Scientist: The target is a DUF3227 domain-containing protein from a Candidatus Bathyarchaeota archaeon: MNAKNRAEIEARSQLEKEFNLILRRIINESFKNVSENFGSVIYYVLEQKYNIKEEEIPDYIAEFSRCLQMIFGKEAKMYIEKLITIKLYTKIRIKREHHQMEEKDFTERVEYAKHKYAQKKKI

The starting nanobody, numbered sequentially, is: EVQLAESGGGLVEPGGSLRLSCAASGRVFHTFMLGWGRQAPGKQRELVATIFNFGNAFYVDSVKGRFTISRDNAKNTVYLQMNSLKPEDTAVYYCNALMFNDDDGFSTSWGQGTQVTVSS

Colleague: All structures and binding effects here are computed, not measured.

Scientist: What does p.Phe32Val/p.Asn56Asp do? The binder's Phe32, in CDR1, rests against target Phe72, and its Asn56, in CDR2, grazes target Lys49.

Colleague: The pair ranks better and becomes the incumbent, the design that further changes build on. Val32 still meets Phe72, and Asp56 forms a salt bridge with Lys49. Pairing those charges may help, though either change could be responsible.

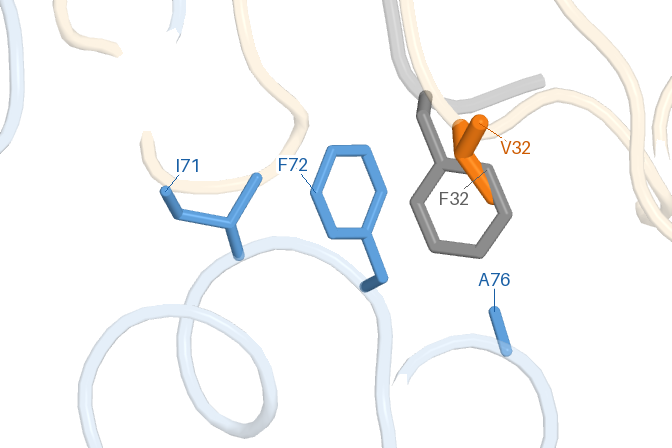
The p.Phe32Val change, old side chain gray and new orange, with target Ile71, Phe72 and Ala76 in blue. In every panel, a dashed line is a polar contact in that particular model; a bond that most other predictions lack is treated as absent in the text.

Scientist: And p.Phe58Tyr, where the CDR2 ring lies against target Val41 and Tyr44?

Colleague: Predicted affinity rises, so Tyr58 is kept. It has the same partners, so the contacts don't explain the gain. Perhaps the hydroxyl suits a partly exposed site.

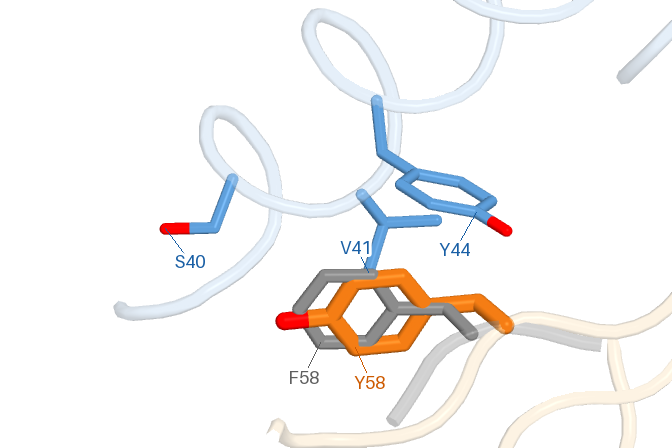
The p.Phe58Tyr change beside target Ser40, Val41 and Tyr44.

Scientist: What about p.Asp56Val/p.Phe100Met? Asp56 pairs with target Lys49, and CDR3's Phe100 touches target Glu75, Ala76 and Tyr79.

Colleague: This ranks far worse and is dropped. The binder shifts, Val56 meets target Val45 and Lys49 without a salt bridge, and Met100 loses Tyr79. Either loss could contribute.

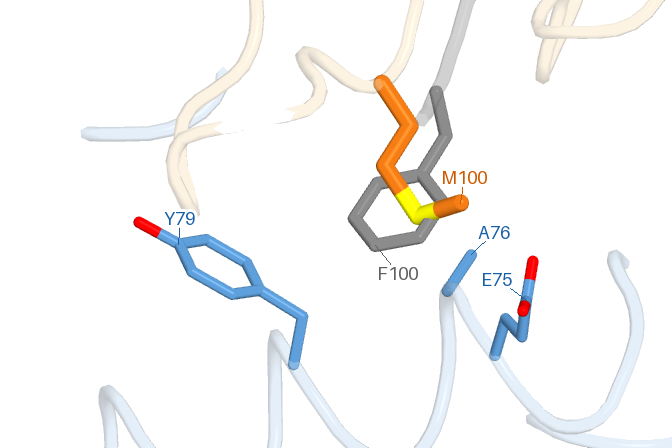
The p.Phe100Met change with target Glu75, Ala76 and Tyr79.

Scientist: How does p.Phe106Tyr fare? That CDR3 ring sits among target Val34, Phe72, Ala76, Tyr79 and Ile80.

Colleague: Predicted binding is much weaker, so Phe106 stays. In a shifted pose, Tyr106 keeps only Val34 of those partners and hydrogen-bonds to the backbone of target Asn33. This hydrophobic pocket probably accommodates a hydroxyl poorly, since burying one without a partner is costly.

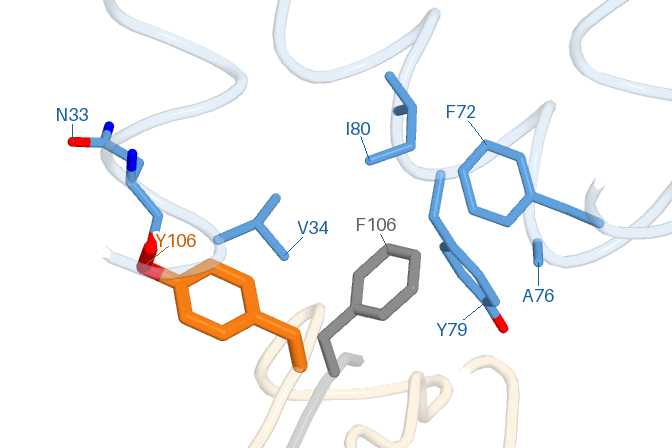
The p.Phe106Tyr change amid target Asn33, Val34, Phe72 and Tyr79.

Scientist: And p.Leu34Ile, at a CDR1 position with no lasting target contact?

Colleague: It ranks about the same, and the incumbent stands. Binder Ile34 also makes no consistent contact, which may be why the swap matters little.

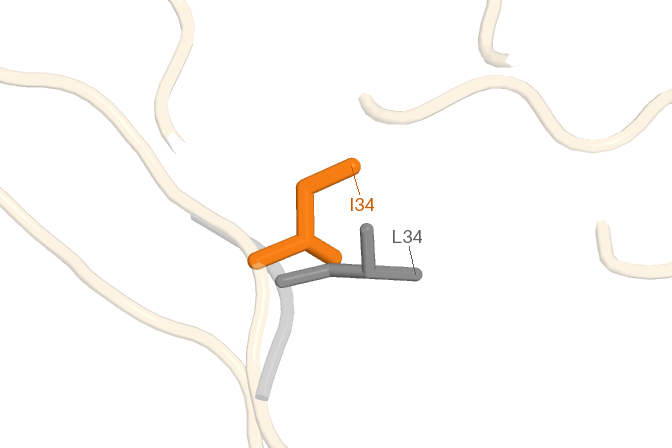
The p.Leu34Ile change, with no target residue near enough to draw.

Scientist: Take p.Phe54Ile/p.Leu98Tyr. CDR2's Phe54 touches target Val45, Met70 and Ile71, and CDR3's Leu98 touches target Val34 and Phe38.

Colleague: Predicted affinity falls sharply, and neither is kept. Ile54 only brushes target Lys49 and Met70, while Tyr98 trades Val34 for a hydrogen bond to target Ser35. That bond may not repay the lost hydrophobic contact.

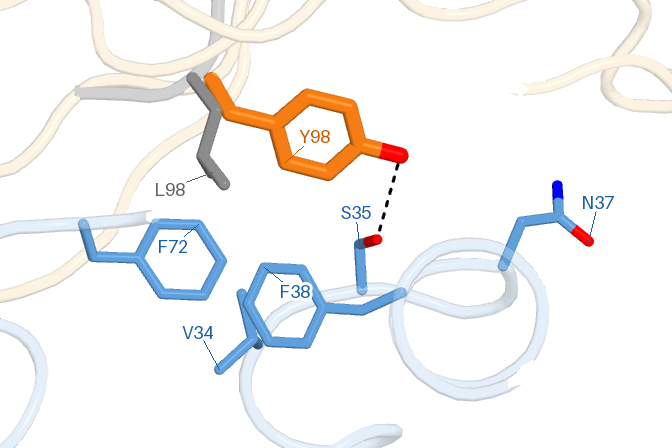
The p.Leu98Tyr change near target Val34, Ser35 and Phe38.

Scientist: What happens with p.Leu98Ile alone, at that site against target Val34 and Phe38?

Colleague: Predicted binding is essentially unchanged, so the incumbent keeps leucine. Ile98 holds Phe38 but not Val34, suggesting some latitude in side-chain shape.

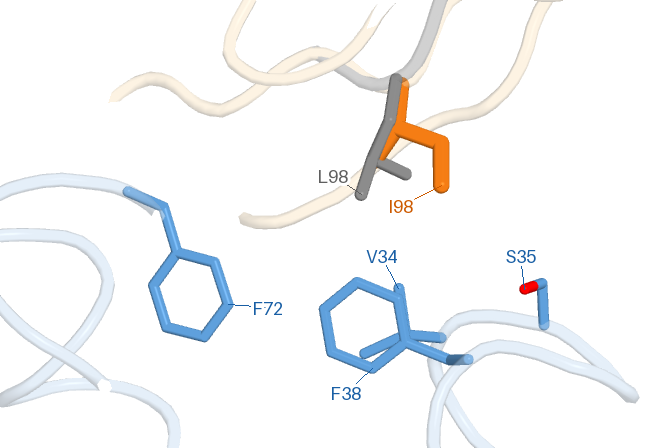
The p.Leu98Ile change near target Val34, Ser35 and Phe38.

Scientist: And p.Phe54Met/p.Leu98Met? Again, Phe54 starts against target Val45, Met70 and Ile71, and Leu98 against target Val34 and Phe38.

Colleague: The step is computed to be unfavorable and is discarded. Met98 keeps both partners. Met54 leaves Val45 and lies along target Met70 to Gly73, with a backbone hydrogen bond to Ile71, and the binder moves. Flexible methionines may cost more to hold in place.

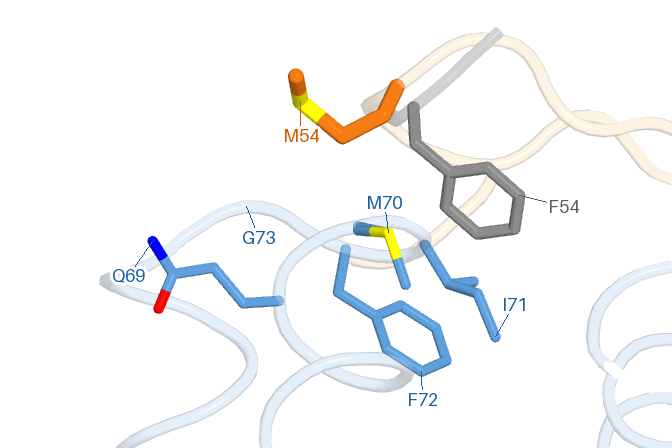
The p.Phe54Met change along target Gln69 to Gly73, with the old binder overlaid on the new pose.

Scientist: What of p.Phe100Lys/p.Gly105Phe in CDR3? Phe100 meets target Glu75, Ala76 and Tyr79, and Gly105 just reaches that tyrosine.

Colleague: It ranks far worse, leaving the incumbent in place. The binder can't be placed reliably, so the new contacts are unknown. Charge replacing a ring, or bulk replacing glycine, could disrupt the loop's fit.

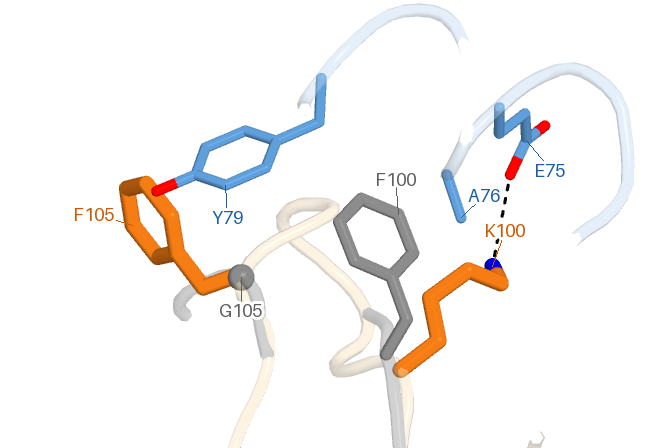
The p.Phe100Lys/p.Gly105Phe changes with target Glu75, Ala76 and Tyr79.

Scientist: How about p.Phe52Tyr/p.Leu98Thr? CDR2's Phe52 contacts target Val41, Val45 and Ile71, and Leu98 contacts target Val34 and Phe38.

Colleague: Predicted binding is weaker, and both are dropped. Tyr52 keeps those partners, but Thr98 loses its hold. Threonine may be too small and polar, though the new hydroxyl at 52 could also cost something.

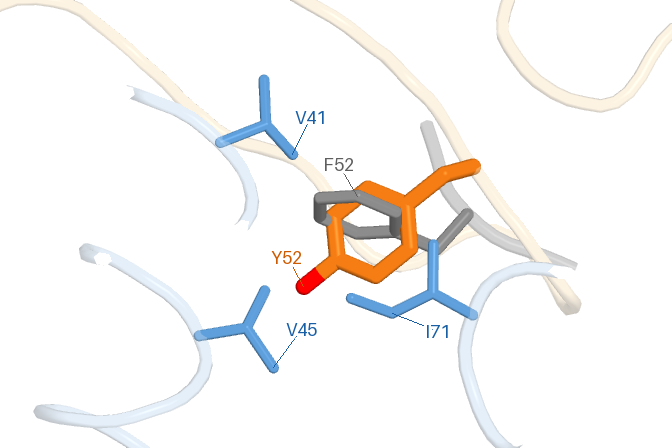
The p.Phe52Tyr change beside target Val41, Val45 and Ile71.

Scientist: And p.Phe52Ser/p.Leu98Tyr, starting from those same contacts?

Colleague: Predicted affinity falls, so the incumbent holds. Ser52 retains only target Ile71, while Tyr98 touches target Val34 and Phe38 and hydrogen-bonds to Ser35. Serine plausibly leaves hydrophobic surface uncovered, but its effect isn't isolated.

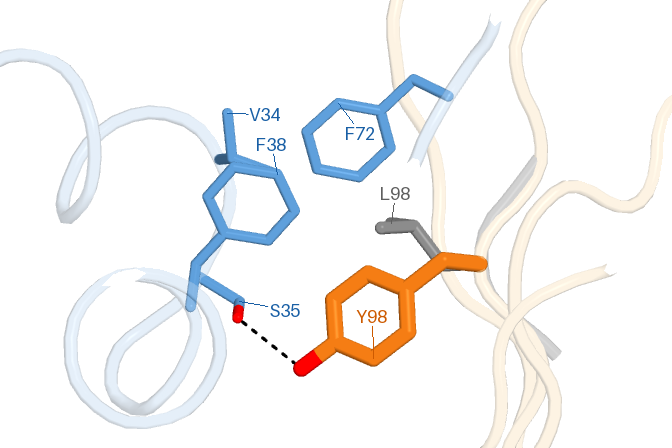
The p.Leu98Tyr change among target Val34, Ser35, Phe38 and Phe72.

Scientist: What does p.Ala57His/p.Phe100Leu do? CDR2's Ala57 grazes target Tyr44, and Phe100 rests on target Glu75, Ala76 and Tyr79.

Colleague: It ranks about level and isn't adopted. His57 makes only glancing contacts, and Leu100 keeps the ring's partners. Hydrophobic contact with Tyr79 may matter more here than aromaticity.

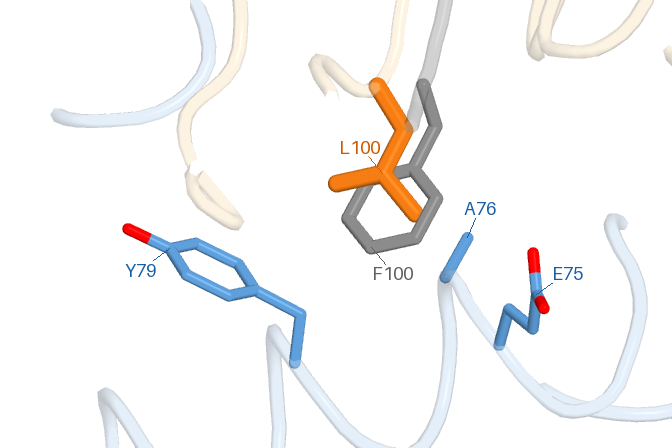
The p.Phe100Leu change with target Glu75, Ala76 and Tyr79.

Scientist: Consider p.His30Asp/p.Asp102Pro. CDR1's His30 has no stable contact, and CDR3's Asp102 lies near target Glu75, another negative charge.

Colleague: The step is computed to be neutral, and neither is kept. Asp30 stays unengaged and Pro102 skims Glu75. The repulsion it removes may have been minor.

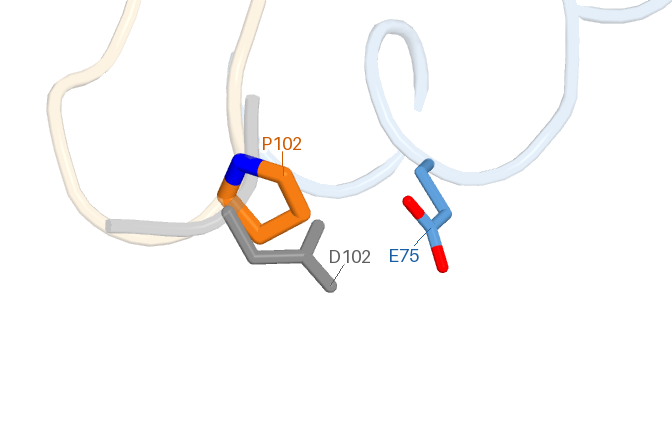
The p.Asp102Pro change beside target Glu75.

Scientist: And p.Asp56Glu/p.Phe106Leu? Asp56 bridges to target Lys49, and Phe106 nestles among target Val34, Phe72, Ala76, Tyr79 and Ile80.

Colleague: Predicted binding is far weaker, so the incumbent stays. Glu56 preserves the salt bridge, while Leu106 loses Phe72 and Ala76. An underfilled pocket seems the likelier cause, although the longer acid could contribute.

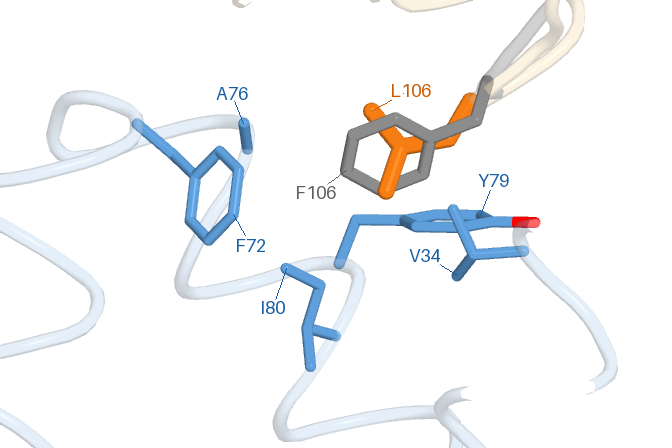
The p.Phe106Leu change amid target Val34, Phe72, Ala76, Tyr79 and Ile80.

Scientist: What about p.Asp56His alone, replacing the partner of target Lys49?

Colleague: Predicted affinity holds roughly steady, and Asp56 remains. His56 touches target Val45, Lys49, Tyr50 and Ile71, hydrogen-bonding to Tyr50. These contacts may compensate for the missing salt bridge.

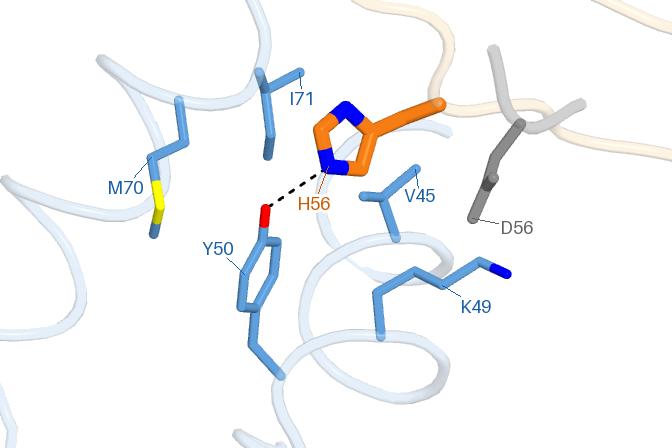
The p.Asp56His change near target Val45, Lys49, Tyr50 and Ile71.

Scientist: How does p.Thr50Glu/p.Tyr58Glu fare in CDR2? Thr50 brushes target Val41, and Tyr58 lies against target Val41 and Tyr44.

Colleague: It is computed to be strongly unfavorable and is set aside. No dependable pose emerges, so any reason is tentative, but carboxylates would be costly to bury against that hydrophobic patch.

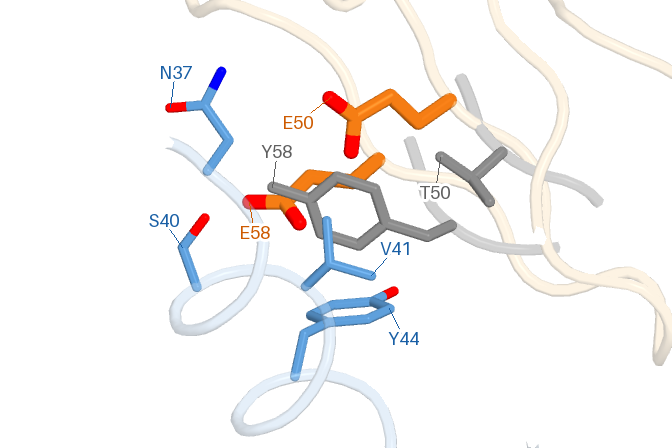
The p.Thr50Glu/p.Tyr58Glu changes with target Asn37, Ser40, Val41 and Tyr44.

Scientist: And p.Leu98Ile/p.Thr108Glu in CDR3? Leu98 meets target Val34 and Phe38, while Thr108 has no regular partner.

Colleague: Predicted binding is stronger, making this the incumbent. Ile98 keeps both contacts, Glu108 reaches target Ser35, and binder Phe52 and Phe54 gain target Phe72. Because p.Leu98Ile alone is neutral, Glu108 probably supplies the gain, by itself or together with Ile98.

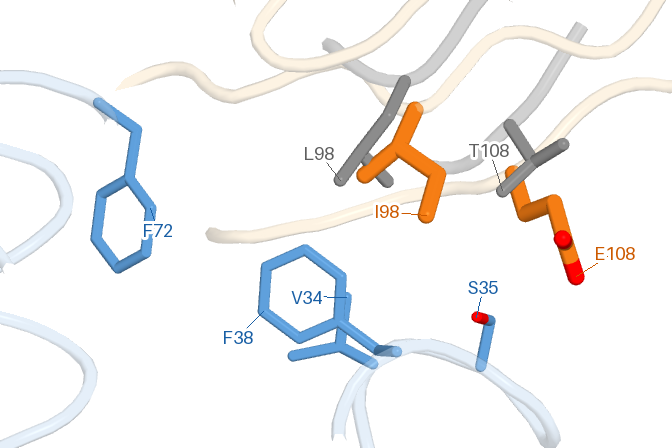
The p.Leu98Ile/p.Thr108Glu changes near target Val34, Ser35, Phe38 and Phe72.

Scientist: What of p.Phe54Ile/p.Asp56Tyr? Phe54 now touches target Phe72 and Gly73. Asp56 contacts target Val45, bridges to Lys49 and hydrogen-bonds to Tyr50.

Colleague: The pair ranks worse and is dropped. Ile54 meets target Met70 instead, and Tyr56 touches Val45 and Lys49 without either polar bond. Losing those bonds, the ring at 54, or both may explain it.

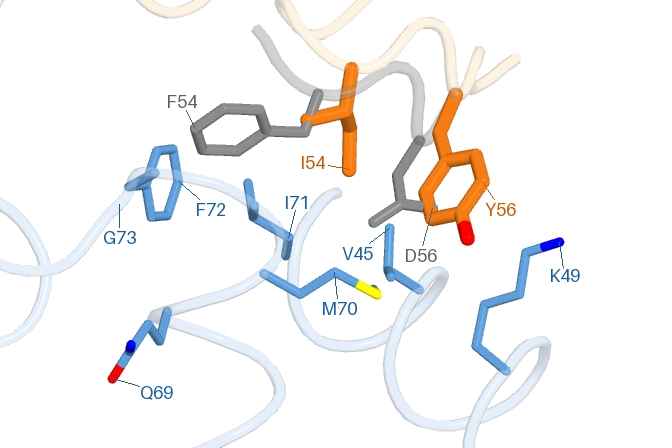
The p.Phe54Ile/p.Asp56Tyr changes with target Val45, Lys49, Met70 and Phe72.

Scientist: Which design is best overall?

Colleague: The one carrying p.Phe32Val/p.Asn56Asp/p.Phe58Tyr/p.Leu98Ile/p.Thr108Glu, which ranks far better than the start and has a confidently predicted interface: EVQLAESGGGLVEPGGSLRLSCAASGRVFHTVMLGWGRQAPGKQRELVATIFNFGDAYYVDSVKGRFTISRDNAKNTVYLQMNSLKPEDTAVYYCNAIMFNDDDGFSESWGQGTQVTVSS

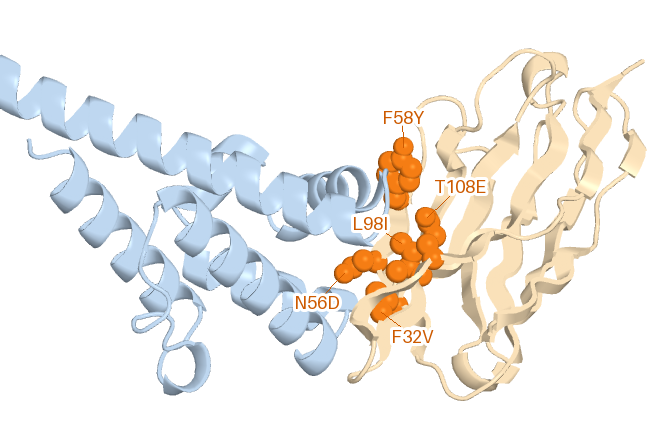
The final complex, target pale blue and binder pale orange, with side chains that differ from the start as orange spheres.

Scientist: So what does this target want from a binder?

Colleague: The predictions favor hydrophobic coverage of its helices. The clearest preference is for phenylalanine at binder position 106, against target Val34, Ala76 and Tyr79. Position 100 accepts phenylalanine or leucine reaching target Tyr79, and 98 accepts leucine or isoleucine against target Phe38. Tyrosine at 58 suits target Val41 and Tyr44. Phenylalanines at 52 and 54 also seem preferred, though that evidence comes only from paired changes.

Around that core, the predictions favor aspartate or histidine at 56, making polar bonds with target Lys49 or Tyr50, and glutamate at 108 beside target Ser35. They argue against a hydroxyl at 106 and, less separably, against shrinking the core side chains or putting charges at 50, 58 and 100.